The target was a bacterial toxin of the BrnT family.

Target sequence: MQYRFQWDPIKAQRNLEKHGVSFREAEGVFSDPMALTIFDEEHSLVEERWITLGVISSGQYLLVVHTIDEDANVLDVRIISARRATKQEIRCYEEED

Starting nanobody, numbered sequentially along the chain: EVQLVESGGGVVQPGGSLRLSCAASGFSFRRYKMYWYRQAAGIERELIASINPLGSIKYADSVKGRFTISRDNSENTMYLQMNSLRAEDTGLYYCVKARTPLPGLEGGDEVWGQGTLVTVSS

Modelled complex:
């Protein structure tokens, strides 16, 4: 299964200004095999939106809001927003059985 | 194989309490959003509570203030504490594991338990 990423460049620039996170680096959470992906019920009124919390290669933990659709053998991911995870969210990610 | 086994149902008088348990196995429990649904005779299944891996909890208006969902990740178990039970709470209560849209061996699909029966009658 291959990923294909896309986004609105205006939203990407606003996100970088607001949160200091580029959407290109946010792609990295999808390479984290331990990432948590959760349905975003509050924002899934028109389309299904998801939250993915993961660690990228720089060691930063990011929370990424996105859509995802399967088209043949490709997962189409549209990134909507991205930010650094909070301490509480990192704690939830790092919790082990 | 993903398995969800509910327990704790029974017969109780109005105003009483019950605690339901859902024992989970075959997947990484802490990583999935979990739900409680119920179904009364002749009615569509109703989502009554959910809890996600980040600790976010939601309740249906019909149970808010009376029911409490929780999870114990160390025991792979979800709970539903039901207080101030009413006749309309009678039904079959299901534990449900959320689906995920990402590829993975342990859990693309939604999984339902077999349910535990709660009867509220005087």
């Amino acid at each position: 299964m291959q990923y294909r990423f896309q986004w609105d460049p205006i939203k990407a620039q606003r996100n970088l200004e607001k949160h200091g996170v580029s959407f290109r680096e946010a792609e990295g959470v999808f390479s984290d095999p331990m990432a948590l992906t959760i349905f975003d019920e509050e924002h899934s009124l028109v389309e299904e939106r998801w939250i993915t919390l993961g660690v990228i290669s720089s060691g930063q933990y990011l929370l990424v809001v996105h859509t995802i659709d399967e088209d043949a053998n490709v997962l189409d991911v549209r990134i909507i927003s991205a930010r650094r995870a909070t301490k509480q969210e990192i704690r939830c990610y790092e919790e082990e059985d | 194989e993903v398995q969800l086994v509910e327990s704790g149902g029974g017969v109780v008088q109005p105003g009483g309490s019950l605690r339901l348990s859902c024992a989970a196995s075959g997947f990484s429990f802490r990583r999935y959003k979990m739900y409680w649904y119920r179904q009364a005779a002749g009615i569509e299944r109703e989502l009554i509570a959910s809890i996600n891996p980040l600790g976010s909890i939601k309740y249906a208006d019909s149970v808010k203030g009376r029911f409490t969902i929780s999870r114990d990740n160390s025991e792979n178990t979800m709970y539903l504490q039901m207080n101030s039970l009413r006749a309309e709470d009678t039904g079959l209560y299901y534990c449900v594991k959320a689906r995920t849209p990402l590829p993975g061996l342990e859990g693309g699909d939604e999984v339902w338990g077999q349910g535990t029966l709660v009867t509220v009658s005087s």

All structures and binding effects described here were computed rather than measured.

## Mutant 1: R31L

R31L, in CDR1, greatly reduced predicted binding. In the starting design, Arg31 hydrogen-bonded to the backbone of target Met34 and Ala35 and lay against Met34 and Leu36. A leucine side chain cannot form such bonds, which may explain why the mutant could not be placed reliably on the target. The starting design remained the current lead.

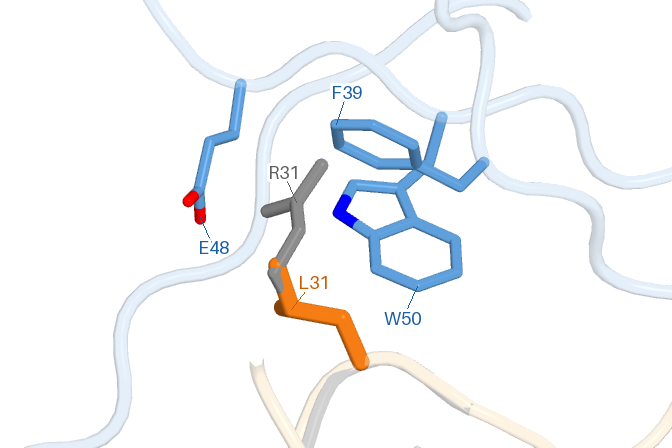
R31L near target Phe39, Glu48 and Trp50, with the old binder overlaid on the new pose, the old side chain gray, the new one orange and target residues blue. In every panel, a dashed line is a polar contact in that particular model; the discussion ignores those that don't recur across predictions.

## Mutant 2: S56R

With S56R, in CDR2, predicted binding was essentially unchanged. Ser56 had no consistent partner, whereas Arg56 hydrogen-bonded to target Tyr3 and the backbone of Phe30 and Asp32. These bonds belonged to a different binding orientation, so they probably did not simply add to the existing interface. The mutation was not kept.

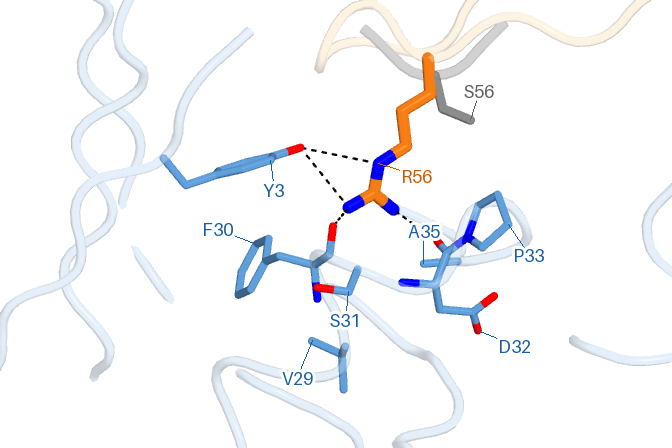
S56R, overlaid on the new pose, with target Tyr3, Phe30 and Asp32.

## Mutant 3: L102R

The CDR3 mutation L102R brought a large predicted loss. Leu102 had rested against target Thr37 and Ile68, and with arginine there the model found no dependable binding mode. A charged group is probably costly to bury against this largely nonpolar surface.

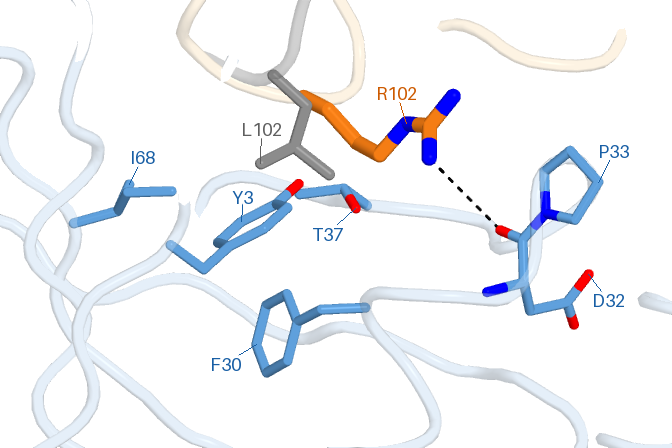
L102R with target Tyr3, Phe30, Thr37 and Ile68.

## Mutant 4: K33D

Predicted affinity rose with K33D, a charge reversal in CDR1. Lys33 had formed a salt bridge with target Glu41. Asp33 instead sat against target Ile38 and hydrogen-bonded to the backbone of Phe39. A short carboxylate fixed to the target strand may be worth more than an ion pair at the end of a flexible lysine. This mutant became the current lead.

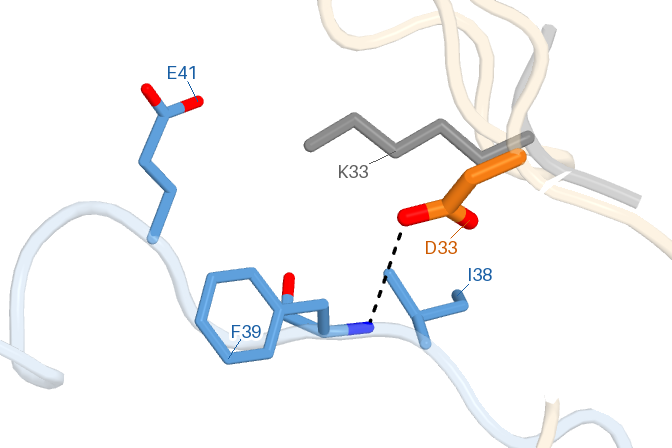
K33D with target Ile38, Phe39 and Glu41.

## Mutant 5: P53K+L102F+P103Y

P53K+L102F+P103Y was predicted to diminish binding sharply. In the current lead, Pro53 of CDR2 touched target Ile38, while in CDR3 Leu102 met target Tyr3 and Thr37, and Pro103 met target Met1 and Leu75. The mutant had no well-defined placement. Removing two prolines may have loosened both loops, but no single mutation could be blamed.

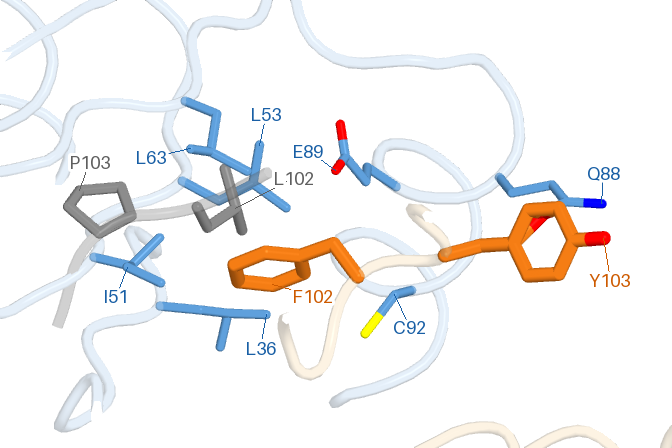
L102F and P103Y, overlaid on the new pose, with target Leu36, Leu53, Glu89 and Cys92.

## Mutant 6: P101M

Predicted affinity fell steeply with P101M. The ring of Pro101, in CDR3, had nestled among target Thr37, Trp50 and Ile68. Methionine is also nonpolar, yet it yielded no credible complex, suggesting that proline's shape or its restraint of the loop mattered beyond hydrophobicity.

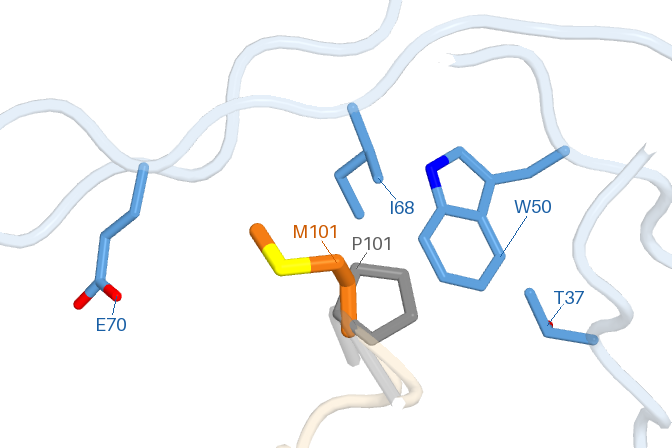
P101M with target Thr37, Trp50 and Ile68.

## Mutant 7: S28M+R30L+P101L

A large predicted loss followed S28M+R30L+P101L. In CDR1, Ser28 had hydrogen-bonded to target Asp97, and Arg30 had formed a salt bridge with that residue while bonding to the backbone of target Cys92 and Glu95. The nonpolar replacements could not supply these links to the target's C-terminal end, and the Pro101 ring was lost as well. The binder's position became uncertain.

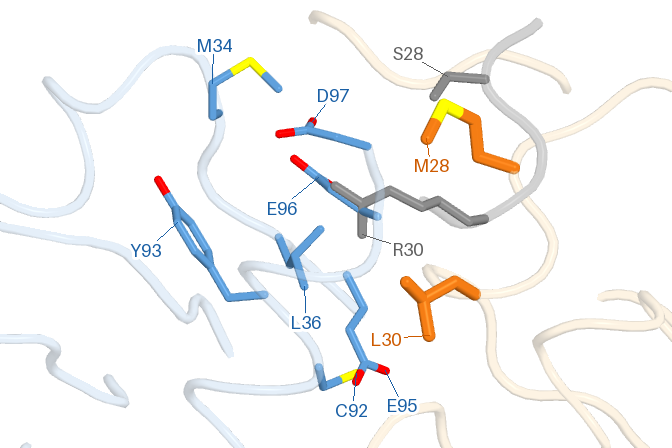
S28M and R30L with target Cys92, Glu95 and Asp97.

## Mutant 8: L54I

L54I, in CDR2, reduced predicted binding. Leu54 had contacted target Ile38, Glu89 and Cys92, and Ile54 kept Ile38 and Cys92 but lost Glu89. Binder Arg30 gained packing and a backbone hydrogen bond with target Glu96, which did not compensate. Isoleucine branches closer to the backbone and apparently spanned the gap between the target's strand and helix less well.

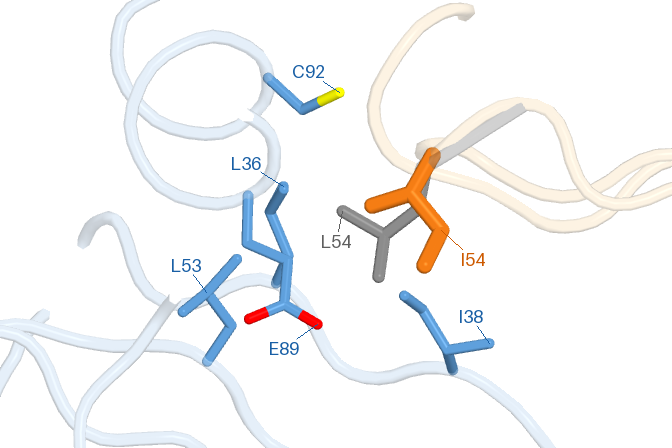
L54I with target Ile38, Glu89 and Cys92.

## Mutant 9: R30K+R31E+L54V

Predicted binding was greatly reduced by R30K+R31E+L54V. Both CDR1 arginines that had bonded to the target backbone were replaced, and the side chain facing target Ile38, Glu89 and Cys92 was shortened. No trustworthy arrangement emerged. Lysine keeps arginine's charge but not its bonding geometry, and glutamate reverses the charge, so any of the three mutations could have contributed.

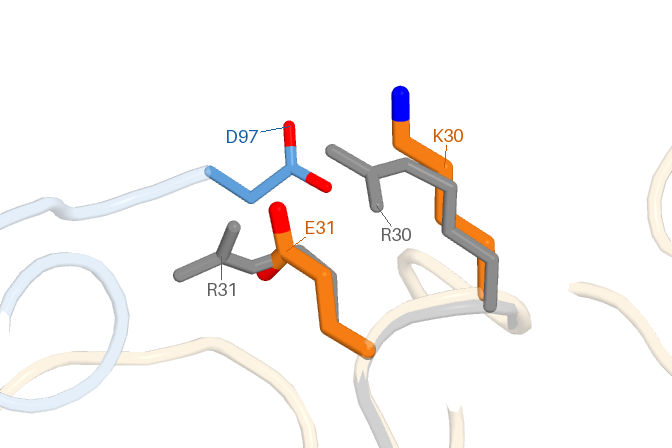
R30K and R31E, overlaid on the new pose, with target Asp97.

## Mutant 10: R31Y

R31Y gave a predicted loss. The binder adopted another orientation, in which Tyr31 lay against target Phe39, Glu48 and Trp50 and hydrogen-bonded to Glu48. This aromatic contact seemed an inadequate exchange for the arginine's hold on target Met34, Ala35 and Leu36.

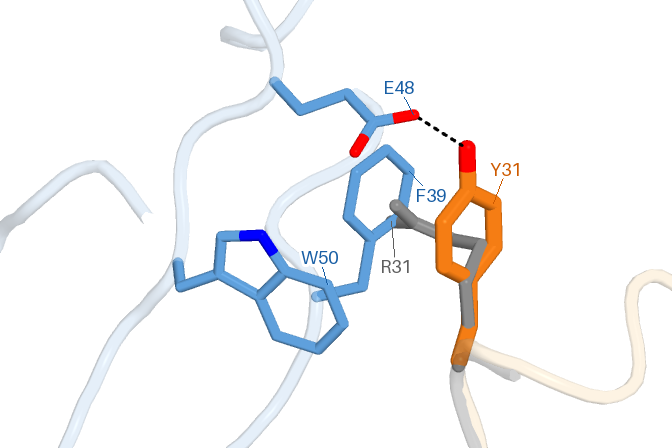
R31Y, overlaid on the new pose, with target Phe39, Glu48 and Trp50.

## Mutant 11: R30Y+L54M+L102Y

For R30Y+L54M+L102Y, predicted affinity fell far below that of the current lead. The mutations removed the charge that paired with target Asp97 and replaced two leucines, one facing target Ile38, Glu89 and Cys92 and the other target Tyr3 and Thr37. With all three CDRs altered and no reliable complex to inspect, their effects could not be separated.

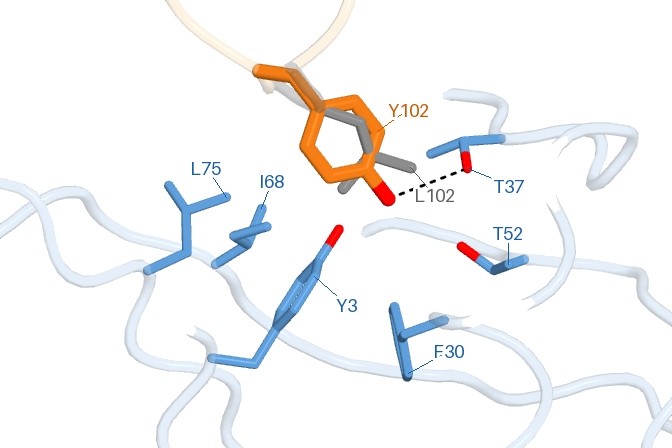
L102Y with target Tyr3, Phe30, Thr37 and Ile68.

## Mutant 12: R31F

R31F was predicted to diminish binding severely. Like tyrosine, Phe31 left target Met34, Ala35 and Leu36 for Phe39, Glu48 and Trp50 in a reoriented complex. It lacked the hydroxyl to bond with target Glu48, which may be why it fared worse than tyrosine.

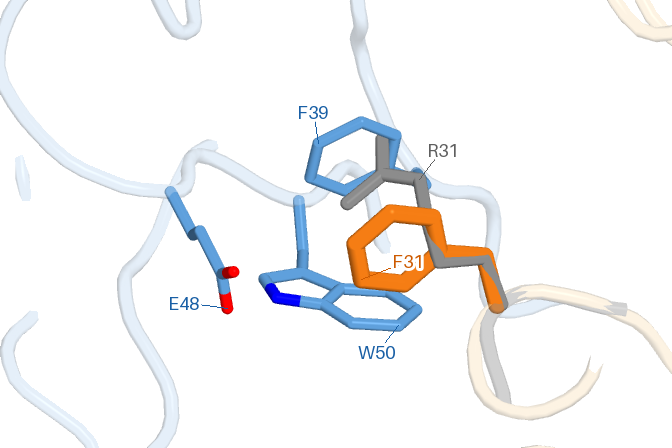
R31F, overlaid on the new pose, with target Phe39, Glu48 and Trp50.

## Mutant 13: P101L

On its own, P101L caused a large predicted loss. As with methionine, the proline's fit against target Thr37, Trp50 and Ile68 gave way to an ill-defined complex, again pointing to a role for the rigid ring. This mutation could alone account for the result of mutant 7, leaving the cost of S28M and R30L unresolved.

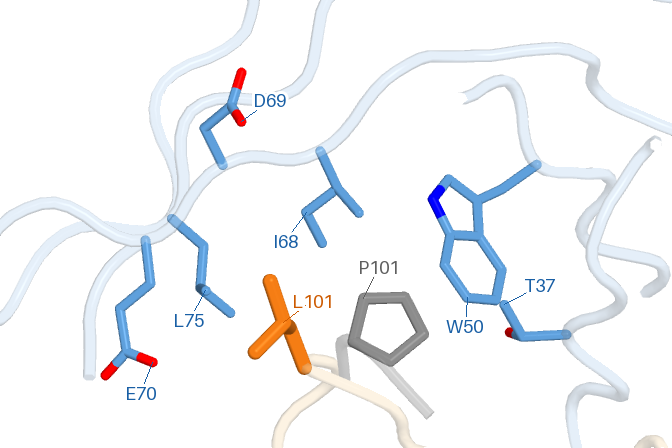
P101L with target Thr37, Trp50 and Ile68.

## Mutant 14: F29I+N52D+L105I

F29I+N52D+L105I, with one mutation in each CDR, improved predicted binding. Ile29, like Phe29, made no lasting contact, and Asp52 lay against target Ile38 as Asn52 had. Ile105 only grazed target Pro33 and Met34, where Leu105 had had no regular partner. These small differences did not explain the gain, and none of the mutations was tested alone. All three joined K33D in the current lead.

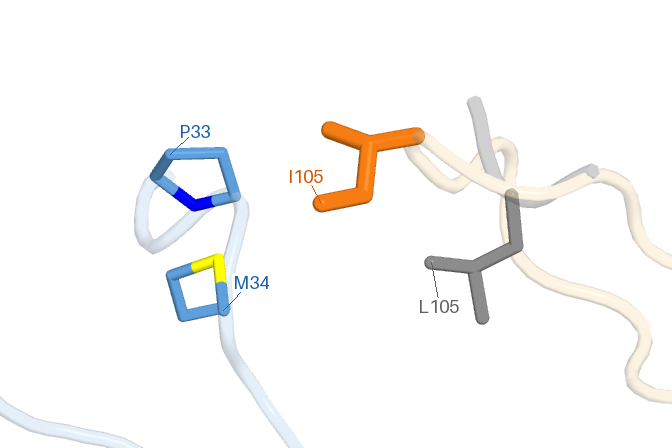
L105I, overlaid on the new pose, with target Pro33 and Met34.

## Mutant 15: L102P

Predicted affinity fell with L102P. In the current lead, Leu102 covered a patch formed by target Tyr3, Phe30, Thr37 and Ile68, whereas Pro102 contacted only target Leu75. Proline probably lacked the reach to fill this patch and may also have reshaped CDR3.

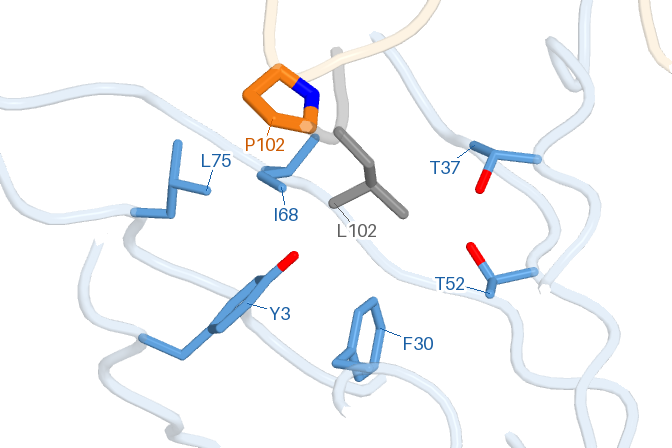
L102P with target Tyr3, Phe30, Thr37, Ile68 and Leu75.

## Mutant 16: R31F

Introduced into the current lead from mutant 14, R31F again greatly reduced predicted binding. Phe31 moved to target Phe39, Glu48 and Trp50, and the binder shifted. Ser28 lost its hydrogen bond to target Asp97, and Arg30 lost those to the backbone of target Cys92 and Glu95. Arg31 therefore appeared to help hold its CDR1 neighbors in register.

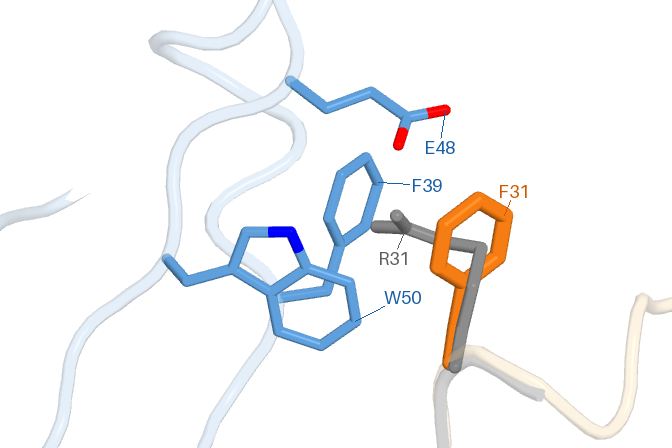
R31F, overlaid on the new pose, with target Phe39, Glu48 and Trp50.

## Mutant 17: L102E

L102E led to a predicted loss. Glu102 merely brushed target Ala35 and Thr37, giving up the leucine's packing against Tyr3, Phe30, Thr37 and Ile68. Together with L102R, this suggested that the patch accommodates neither charge well.

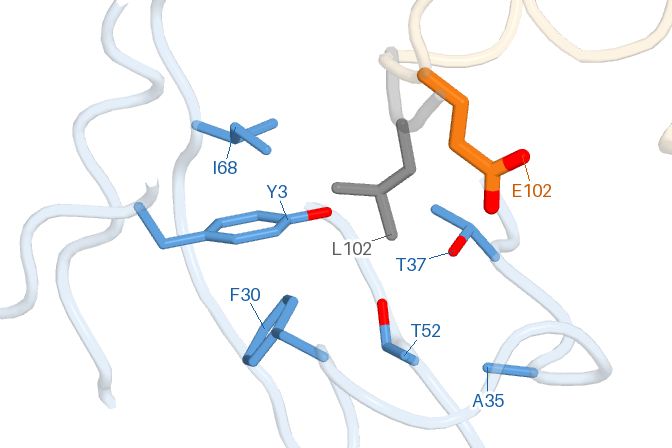
L102E with target Tyr3, Phe30, Ala35, Thr37 and Ile68.

## Mutant 18: S28T+P101F+L102F

Predicted binding was reduced by S28T+P101F+L102F. Phe101 kept the proline's partners and added target Phe30 and His66, and binder Thr100 gained a hydrogen bond to target Thr37. However, Phe102 lay against target Ala35 and Thr37, having left Tyr3, Phe30 and Ile68, and Thr28 lost the hydrogen bond to target Asp97. A large side chain could thus be housed at position 101, but the new contacts apparently did not offset the combined costs. The current lead was retained.

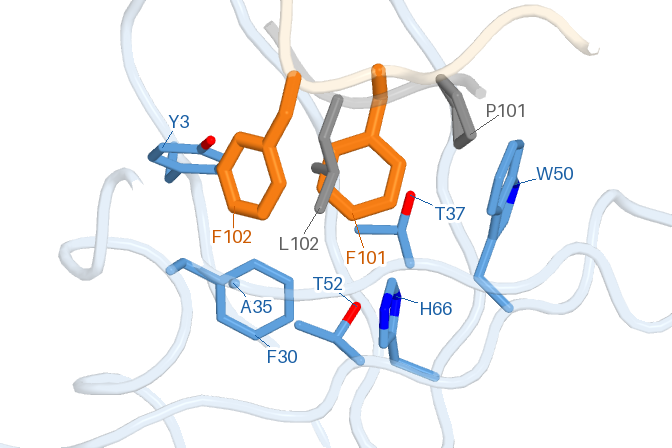
P101F and L102F with target Phe30, Ala35, Thr37, Trp50 and His66.

## Final design and interface preferences

The best design was mutant 14, carrying F29I+K33D+N52D+L105I relative to the start. Its predicted binding was greatly improved over the starting nanobody, and its interface was modelled with confidence.

Final sequence: EVQLVESGGGVVQPGGSLRLSCAASGFSIRRYDMYWYRQAAGIERELIASIDPLGSIKYADSVKGRFTISRDNSENTMYLQMNSLRAEDTGLYYCVKARTPLPGIEGGDEVWGQGTLVTVSS

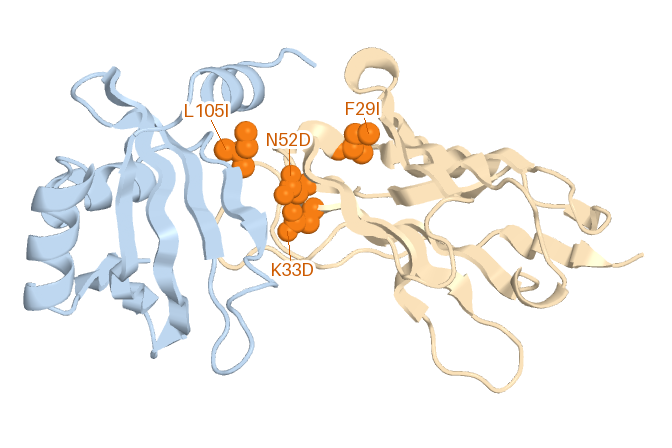
The final complex, with the target pale blue, the binder pale orange and the side chains that differ from the start as orange spheres.

The predictions favored a polar CDR1 that bonds extensively to the target backbone. Arginine suited position 31, where it engaged target Met34 and Ala35, and aspartate was preferred to lysine at 33, where it engaged target Phe39. Ser28 and Arg30 tied the loop to target Cys92, Glu95 and Asp97, although neither was mutated alone. Binder Arg99 paired with target Glu48 and framework Asn73 bonded to target Glu95, but both went untested.

Elsewhere, the predictions favored nonpolar side chains of particular shape: leucine at 54 against target Ile38, Glu89 and Cys92, proline at 101 against target Thr37, Trp50 and Ile68, and leucine at 102 in the adjoining patch around target Tyr3 and Phe30. Binder Pro53 and Pro103 added packing, while Ile29, Asp52 and Ile105 were supported only as a group. The changes to avoid, by these predictions, were leucine or aromatic residues at 31, isoleucine at 54, flexible nonpolar chains at 101, and a charge or proline at 102. New contacts obtained by reorienting the binder brought no predicted gain.